A glutamate on one strand of the target, a putative phage head-tail adaptor, sits where two loops of the starting nanobody meet, and both its backbone and its side chain offer partners for hydrogen bonds. All structures and binding outcomes described here come from computational prediction, and none has been measured at the bench.

Target sequence: MNNVLFIDPGQLTSELALEAMQPLPDGMGGYAETWSEIAMVWGRIEPVSSTQKDFGARPQPEVTHRILMCFREDISTDKRLRKAGRIFALRSVHDPDESGRYLICLAREEGR

Starting nanobody: QLQLVESGGGLVQAGGSMRLSCAASGTSRIYSAGWHRQAPGKQRELVAKIGTTLTNYDDSVKGRFTISRDNTKNTVYLQMNSLKVEDTAVYYCAAEFYDGNGDPYWGQGTQVTVSS

Predicted structure:
């Protein structure tokens, strides 16, 4: 349980695109979802494994990954993260020690 | 099989320069990469990292080391200037690939020795 309080920024080695959804009118009274990159960030992507059962708690069924990064205010569940062709829909975002240094995102990789 | 091969290490005088190379074999393209180093009896530490857009450096090497990449050669470089004896270590390349699972692949390491 102390990995939330002991984040090594040297382990934030995955470059991730932060994307925001922009609804685009389709000209027929509806909308297409489009995503635009608003930032690039360094993070660490950790798969959520079945060994989480060893804590006596189960992860949320739709969560596939935990993503660690430096704190920023524009990370919320209406955003997504992209690494190359991999898309991570954000399910929760929190500052693990409320210090304003780091964020933990629980995410579902789309297509899984 | 995908491999990372470091080269360019060796012996150099303090104040000198050296360039390390890390070439990826196979068809997978490097997404992001970094150089790490491990001195005897010490933990491996990140030295520099490079993505498609971002770079970052450990404070101990800022202004002296430059990480770069050549995507046509699928290769990452570390230019090390103003070398100090405390830079002596085995230097490891680590890279993530576009078709990877998120964990980096590691090279075998190349020795850098800085003599006074």
């Amino acid at each position: 349980m102390n990995n939330v309080l002991f984040i090594d920024p040297g382990q934030l080695t995955s470059e991730l695109a932060l994307e925001a959804m922009q609804p685009l009118p389709d000209g027929m009274g509806g909308y297409a979802e489009t995503w635009s990159e608003i930032a690039m960030v360094w993070g660490r992507i950790e798969p959520v494994s079945s060994t989480q059962k060893d804590f006596g708690a189960r992860p949320q069924p739709e969560v596939t990954h935990r993503i660690l990064m430096c704190f920023r205010e524009d990370i919320s569940t209406d955003k997504r993260l992209r690494k190359a062709g991999r898309i991570f829909a954000l399910r929760s975002v929190h500052d693990p020690d409320e210090s304003g240094r780091y964020l933990i995102c629980l995410a579902r990789e789309e297509g899984r | 099989q995908l491999q990372l091969v470091e080269s360019g290490g060796g012996l150099v005088q303090a104040g000198g320069s050296m360039r390390l190379s890390c070439a990826a074999s196979g068809t997978s393209r490097i997404y992001s990469a970094g150089w790490h180093r491990q001195a005897p009896g010490k933990q491996r530490e990140l030295v520099a990292k490079i993505g498609t857009t971002l770079t970052n450096y450990d404070d101990s090497v800022k202004g002296r080391f430059t990480i770069s990449r050549d995507n046509t050669k699928n290769t990452v470089y570390l230019q090390m200037n103003s070398l100090k004896v405390e830079d002596t270590a085995v230097y490891y390349c680590a890279a993530e690939f576009y078709d990877g699972n998120g964990d980096p692949y590691w090279g075998q390491g190349t020795q850098v020795t800085v003599s006074s």

Residues are numbered sequentially along each chain, not by an antibody scheme. The glutamate is target Glu15. In the binder's CDR2, the backbones of Thr52, Thr53 and Leu54 hydrogen-bond to it, while Lys49 reaches the backbone of target Leu12. In CDR1, Tyr31 bonds to the Glu15 backbone and Ser32 to that of target Thr13. CDR3 pairs Glu96 with target Lys83 and rests Tyr98 on target Ala84, and framework Leu46 lies against target Gly10.

Each design is made from, and compared with, the best one so far, called the current lead. The starting nanobody is the first to hold that place.

## Design 1: E96S

E96S, in CDR3, gives much lower predicted affinity. Binder Glu96 forms a salt bridge with target Lys83 and both touches and hydrogen-bonds to target Ser14. With serine, no reliable complex emerges, so there are no new contacts to read. Serine is short and neutral, which suggests that the loss of a charged partner for Lys83 is costly.

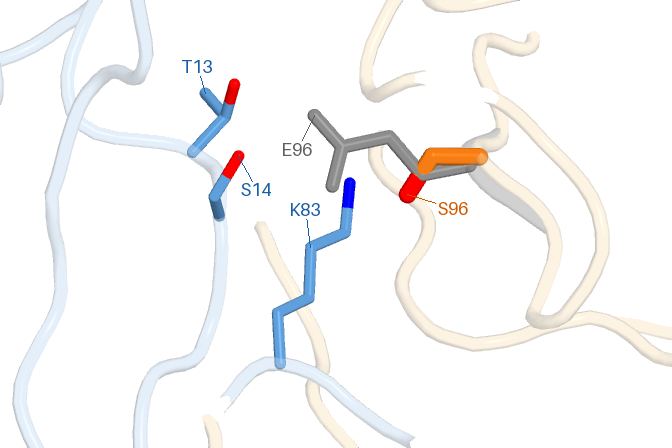
E96S overlaid on the current lead's pose, with the old side chain in gray, the new one in orange, and target Thr13, Ser14 and Lys83 in blue. In every panel, a dashed line is a polar contact in that particular model; the description keeps to bonds found in a majority of the models.

## Design 2: L54W

The CDR2 edit L54W underperforms badly in silico. Binder Leu54 nestles among target Glu15, Met40, Val41 and Trp42, while its backbone bonds to Glu15. The tryptophan variant cannot be placed with confidence. Both residues are hydrophobic, so the likely trouble is a rigid ring too large for a space that suits leucine.

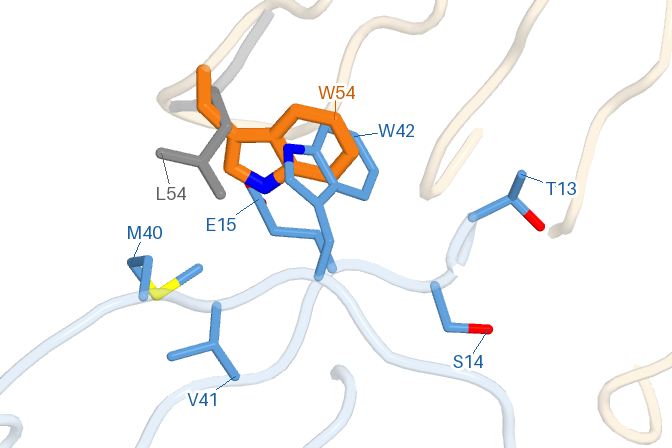
L54W overlaid on the current lead's pose, near target Glu15, Met40, Val41 and Trp42.

## Design 3: K49F

K49F, in CDR2, is expected to hurt binding severely. Binder Lys49 lies along target Thr13 and Trp42 and donates a hydrogen bond to the backbone of target Leu12. Phenylalanine offers nonpolar surface but no side-chain donor, which may be partly why its binding mode is left uncertain.

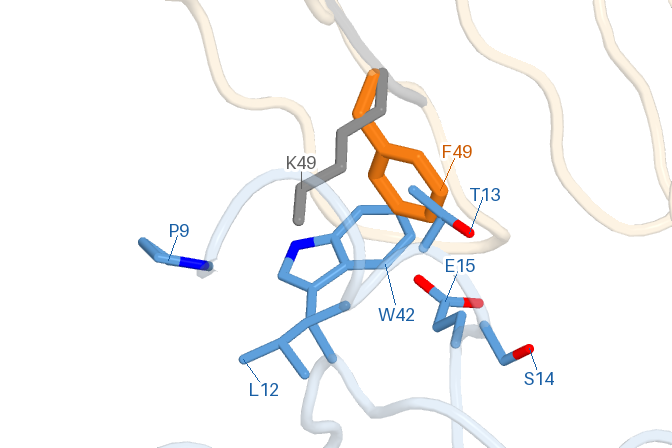
K49F overlaid on the current lead's pose, beside target Leu12, Thr13 and Trp42.

## Design 4: Y31F

With Y31F in CDR1, predicted affinity is far lower. Binder Tyr31 sits against target Glu15, Lys83 and Ala84 and hydrogen-bonds to the Glu15 backbone. The edit removes only the hydroxyl, yet the model no longer settles on an arrangement. That hydrogen bond probably anchors the ring.

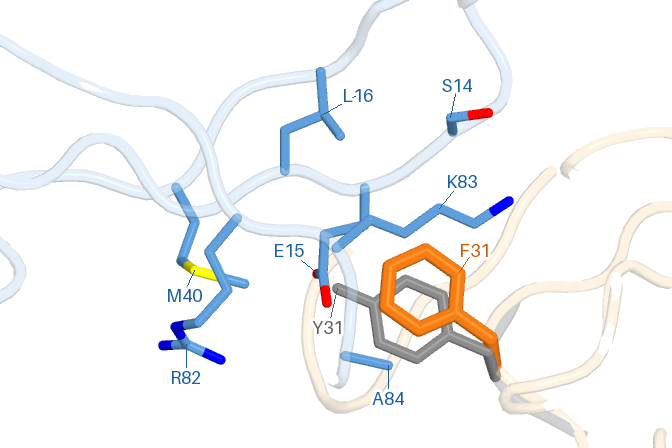
Y31F overlaid on the current lead's pose, among target Glu15, Lys83 and Ala84.

## Design 5: S32N

S32N, at the next CDR1 position, falls far short of the current lead in silico. The hydroxyl of binder Ser32 bonds to the backbone of target Thr13, and asparagine yields no trustworthy pose. Asparagine can also form hydrogen bonds, but its larger amide may not fit so near the target's main chain.

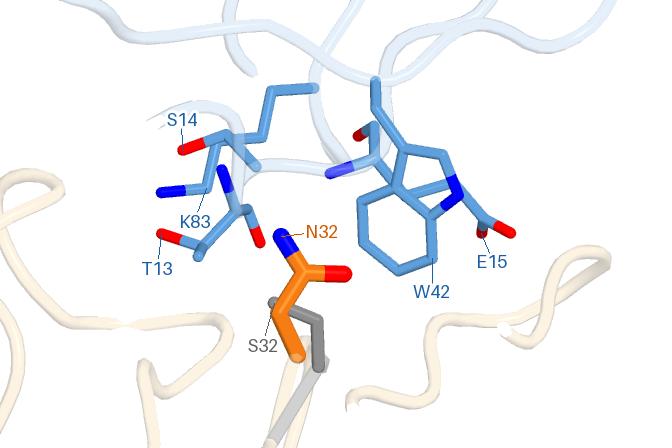
S32N overlaid on the current lead's pose, facing target Thr13, Ser14 and Glu15.

## Design 6: T53Y

T53Y, in CDR2, gives higher predicted affinity and is carried forward. Binder Thr53 touches target Met40 and bonds to target Glu15 through its backbone. Tyrosine keeps both contacts and also lies against Glu15. Binder Thr52 gives up its side-chain hydrogen bond to Glu15, but the broader surface of the ring appears to outweigh that loss.

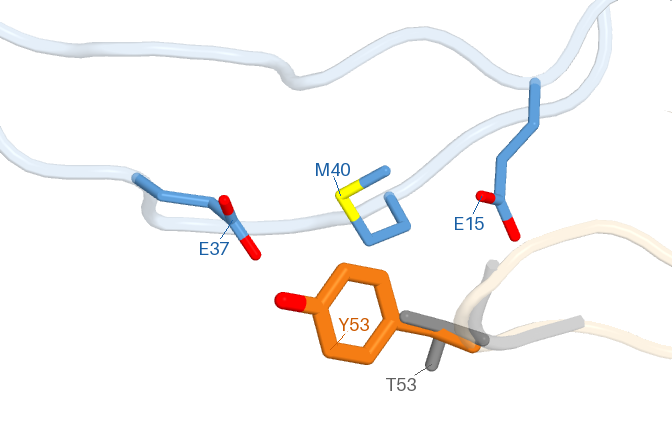
T53Y with target Glu15, Glu37 and Met40.

## Design 7: T52R and L54F

Together, the CDR2 edits T52R and L54F are expected to hurt binding greatly. Both original residues hold target Glu15 through their backbones, and the double variant has no dependable placement. Arginine might look attractive near a glutamate, but it has to fit without bending the loop. A ring at binder position 54 also recalls L54W, though neither edit can be blamed alone.

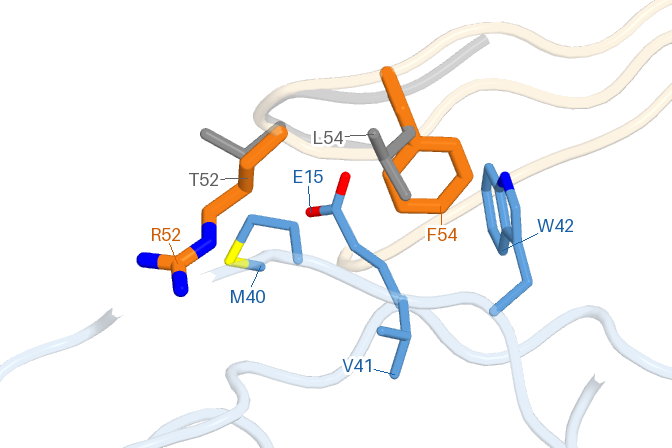
T52R and L54F overlaid on the current lead's pose, with target Glu15, Met40, Val41 and Trp42.

## Design 8: F97D

F97D, in CDR3, outperforms the current lead by a wide margin in silico. Binder Phe97 has no consistent contact with the target, whereas Asp97 bonds through its backbone to target Lys83. The backbones of binder Asp99 and Gly100 gain bonds to target Arg86 and Lys83 respectively, and binder Leu46 now touches target Thr13.

The new hydrogen bonds all use the binder's main chain, so aspartate may act by favoring a loop shape that meets this basic patch. The current lead now carries T53Y and F97D.

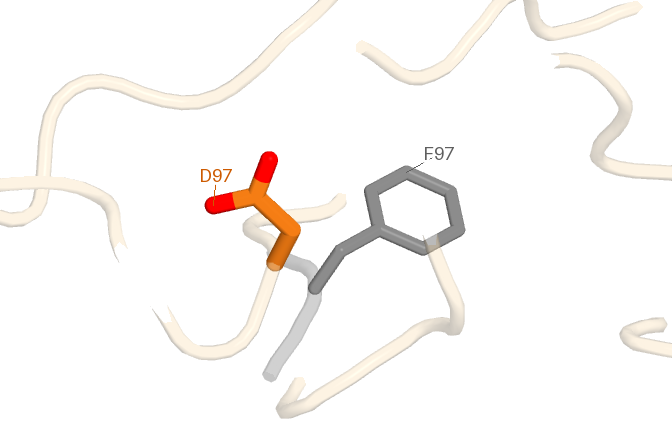
F97D, with no target residue near enough to be drawn.

## Design 9: G100S

G100S leaves predicted affinity about the same and is not kept. The backbone of binder Gly100, in CDR3, bonds to target Lys83 and Arg86, and serine retains only the bond to Arg86. The loop seems to tolerate a small side chain here without profiting from it.

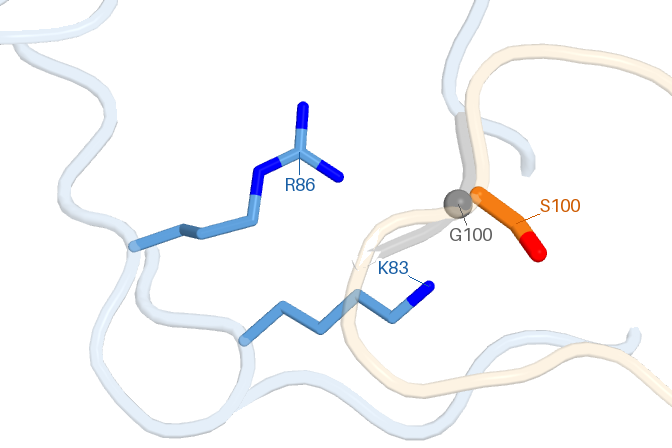
G100S beside target Lys83 and Arg86.

## Design 10: I50Y and G102T

Pairing I50Y in CDR2 with G102T in CDR3 lowers predicted affinity sharply. Binder Ile50 only grazes target Trp42, as binder Gly102 does target Arg44 and Ile45, yet the variant gives no convincing complex. Such light contacts do not explain the result. Either larger side chain might distort its loop.

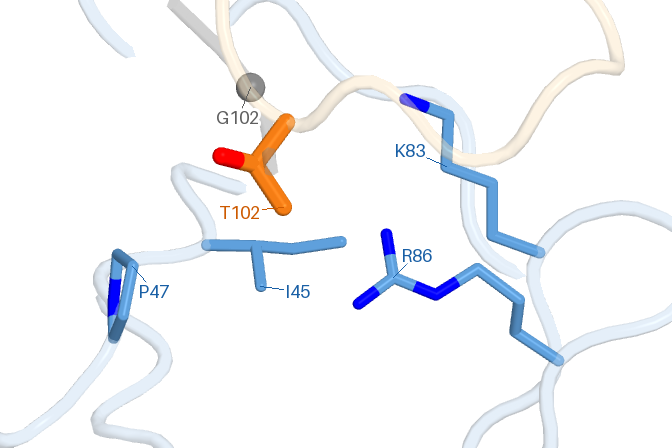
G102T with target Ile45, Pro47, Lys83 and Arg86.

## Design 11: S32V and E96D

The design with S32V and E96D underperforms heavily in silico. Binder Val32 touches target Thr13, Ser14, Glu15 and Trp42 but cannot make serine's hydrogen bond to the Thr13 backbone. Binder Asp96 keeps the salt bridge to target Lys83 and loses contact with Ser14. Elsewhere in the binder, Leu46 and Lys49 come off Thr13 as the Gly102 backbone gains a bond to it. Added packing may be a poor trade for the lost polar contacts, although this design alone cannot separate the edits.

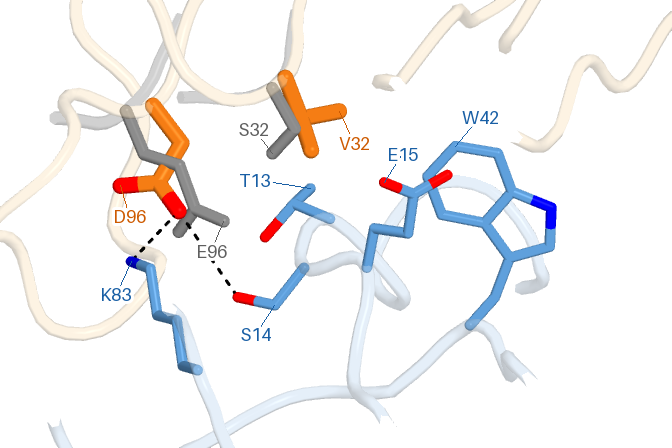
S32V and E96D with target Thr13, Ser14, Glu15, Trp42 and Lys83.

## Design 12: S32D

Predicted affinity is much lower with S32D. Binder Asp32 exchanges the bond to the target's Thr13 backbone for one to the Glu15 backbone, touches Ser14 and Glu15, and forms a salt bridge with target Lys83. It also puts a negative charge close to that of Glu15. Binder Tyr31 loses its hold on Glu15 and bonds to the backbone of target Ala84, while binder Leu46 leaves Thr13. Repulsion and the displaced tyrosine probably cost more than the salt bridge returns.

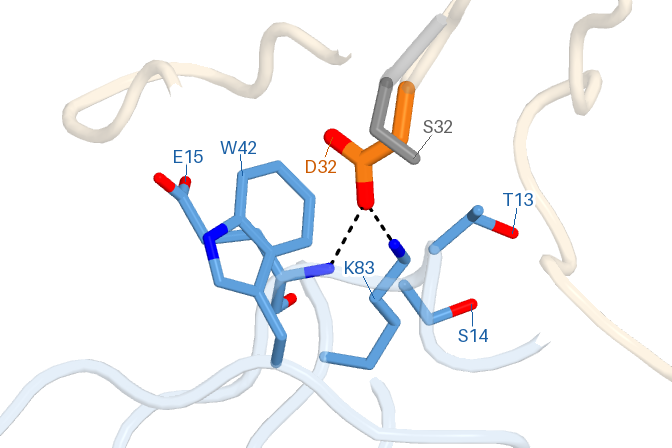
S32D among target Thr13, Ser14, Glu15 and Lys83.

## Design 13: E96D

On its own, E96D performs about as well as the current lead in silico, and the lead stays unchanged. Binder Asp96 keeps the hydrogen bond to target Ser14 and the salt bridge to target Lys83. It no longer packs against Ser14, but binder Ser32 now does. Charge seems to matter more than length here, which points to S32V as the main liability in Design 11.

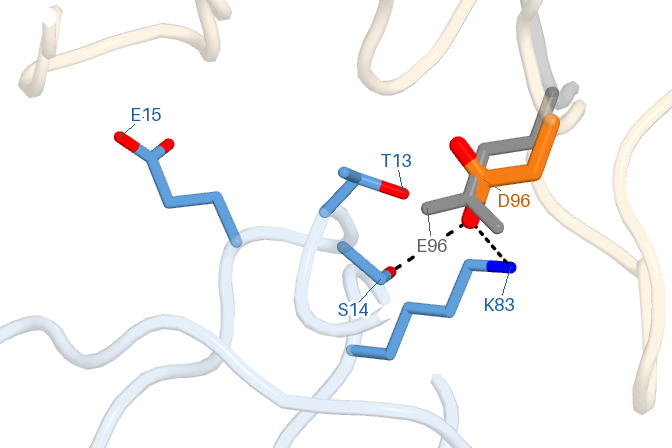
E96D near target Ser14 and Lys83.

## Design 14: E96D and N101D

Combining E96D with N101D in CDR3 is expected to help binding. Binder Asp96 behaves as in Design 13, and binder Ser32 again touches target Ser14. Binder Asn101 rests on target Pro47 and hydrogen-bonds to target His65 and Arg86. Aspartate, nearly the same shape, preserves the Pro47 and His65 contacts and turns the Arg86 bond into a salt bridge.

Because E96D alone is neutral, the gain most likely comes from N101D. Both edits join T53Y and F97D in the current lead.

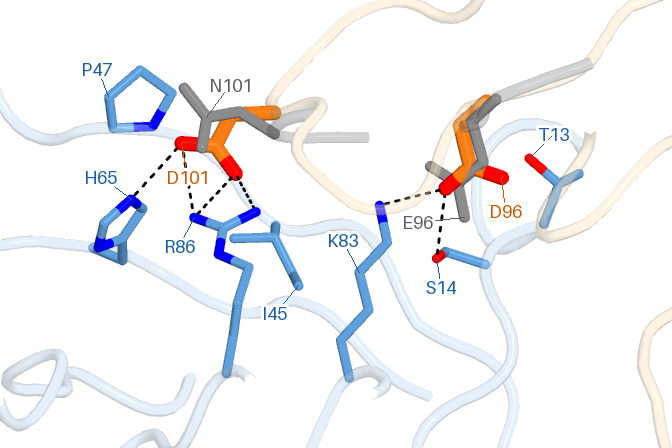
E96D and N101D with target Ser14, Pro47, His65, Lys83 and Arg86.

## Design 15: K49V and G102Q

K49V with G102Q gives lower predicted affinity. Binder Val49 still touches target Thr13 and Trp42 but lacks lysine's bond to the Leu12 backbone. Binder Gly102, which in the current lead shares a main-chain hydrogen bond with target Ile45, gives way to a glutamine that leans on target Arg44 instead. Binder Ser32 also slips off target Ser14. Each edit removes a bond to the target's backbone, so either could be responsible.

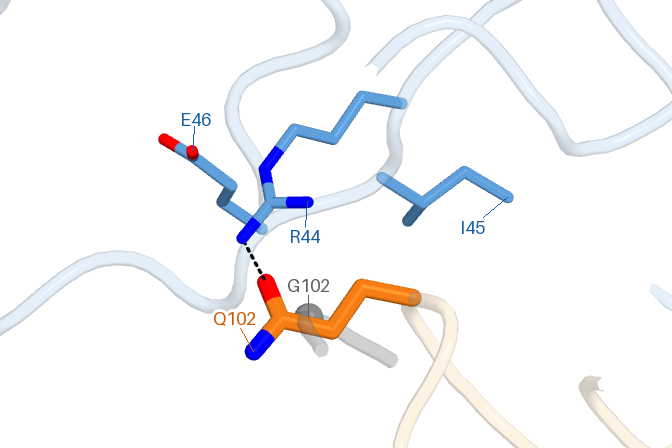
G102Q alongside target Arg44, Ile45 and Glu46.

## Design 16: K49F and N56L

The CDR2 pair K49F and N56L strongly underperforms in silico. Binder Lys49 engages target Leu12, Thr13 and Trp42, while binder Asn56 merely brushes Trp42. With both replaced, the pose is too uncertain to interpret. K49F does similar damage alone in Design 3, so it may be sufficient here, and leucine does not rescue it.

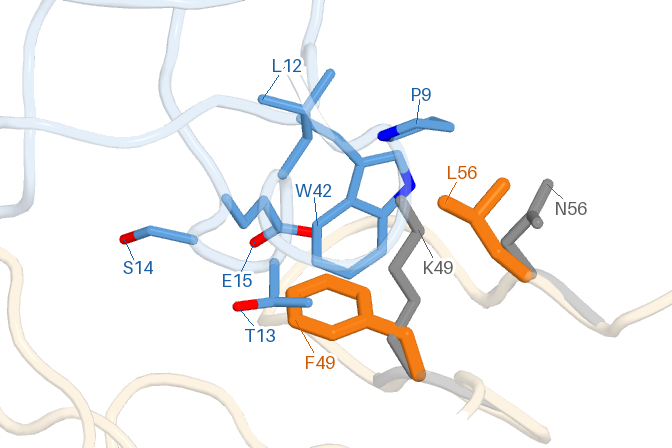
K49F and N56L overlaid on the current lead's pose, near target Leu12, Thr13 and Trp42.

## Design 17: I50P and D96L

I50P and D96L together make predicted affinity far lower. Leucine cannot reproduce the polar links from binder Asp96 to target Ser14 and Lys83. Binder Ile50 hardly meets target Trp42, but proline removes a backbone donor and could disturb the start of CDR2. No credible complex is available to distinguish these explanations, though the first agrees with E96S.

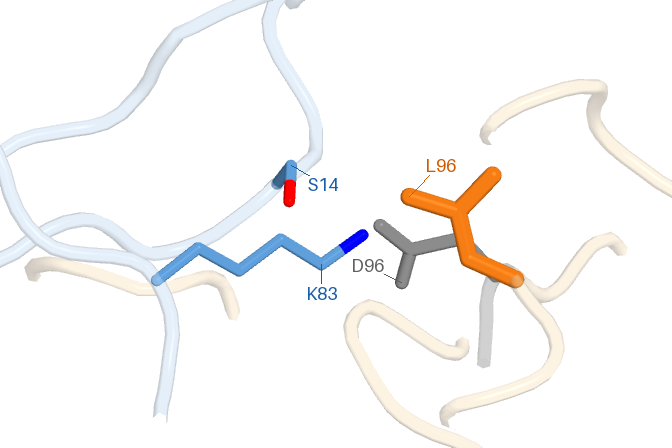
D96L overlaid on the current lead's pose, beside target Ser14 and Lys83.

## Design 18: S32A

S32A is expected to hurt binding. In the current lead, binder Ser32 touches target Ser14, and its hydrogen bond now goes to the backbone of target Glu15. Alanine makes only glancing contacts there. Binder Leu46 and Lys49 lose their packing against target Thr13, and a new bond from binder Asn56 to target Trp42 does not compensate. Taken with the asparagine, valine and aspartate variants, this suggests that the position needs both small size and a neutral hydroxyl.

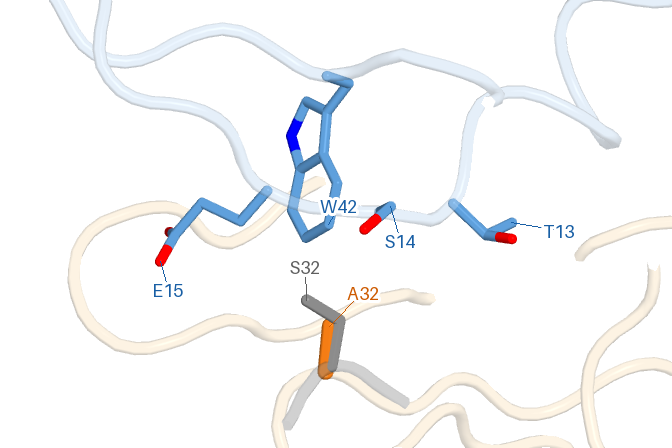
S32A facing target Thr13, Ser14, Glu15 and Trp42.

## Design 19: D103E

The CDR3 edit D103E makes no appreciable difference to predicted affinity and is not adopted. Either acid at binder position 103 forms a salt bridge with target Arg44, whose long, flexible side chain can presumably accommodate the difference in reach.

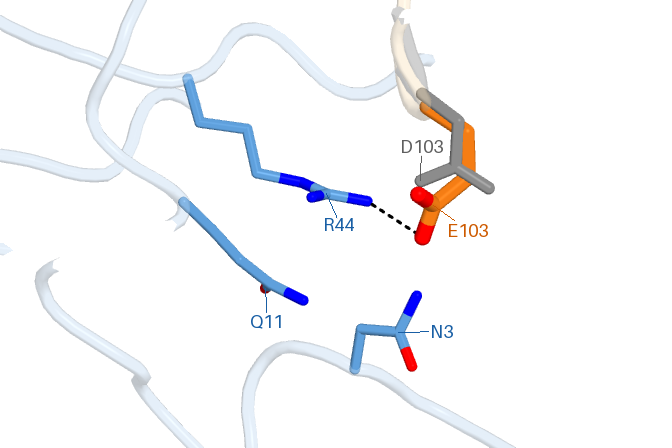
D103E with target Asn3, Gln11 and Arg44.

## The final design

The best design overall is Design 14, which carries T53Y, E96D, F97D and N101D. Its predicted affinity is far higher than that of the starting nanobody, and its interface is modelled with confidence.

Final sequence: QLQLVESGGGLVQAGGSMRLSCAASGTSRIYSAGWHRQAPGKQRELVAKIGTYLTNYDDSVKGRFTISRDNTKNTVYLQMNSLKVEDTAVYYCAADDYDGDGDPYWGQGTQVTVSS

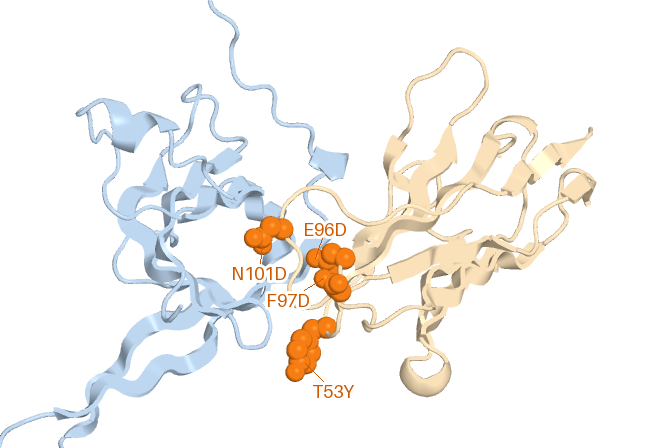
The whole final complex, with the target in pale blue, the binder in pale orange and the side chains changed by T53Y, E96D, F97D and N101D as orange spheres.

## What this target wants from a binder

Along target Leu12 to Glu15, the predictions favor side chains that donate hydrogen bonds to the exposed backbone: the binder's Tyr31, Ser32 and Lys49. They also favor a CDR2 whose backbone at positions 52 to 54 holds Glu15, with tyrosine at 53 covering target Met40 and leucine at 54 fitting against target Val41 and Trp42.

On the target's basic side, the predictions favor an acidic CDR3. Binder position 96 pairs with target Lys83, position 101 with Arg86 and position 103 with Arg44. Either acid serves at 96 and 103, while aspartate appears preferable to asparagine at 101. Aspartate at 97 brings the largest computed gain, apparently by helping the loop's backbone reach Lys83 and Arg86.

The predictions argue against removing the hydroxyl at binder position 31 or 32, adding bulk or negative charge at 32, neutralizing 96, and placing large rings at 49 or 54. Binder Ile50, Thr52 and Gly102 are safest left alone, although the evidence there comes only from paired edits. Across the site, extra contacts are seldom expected to repay the loss of a well-placed hydrogen bond to the target's backbone.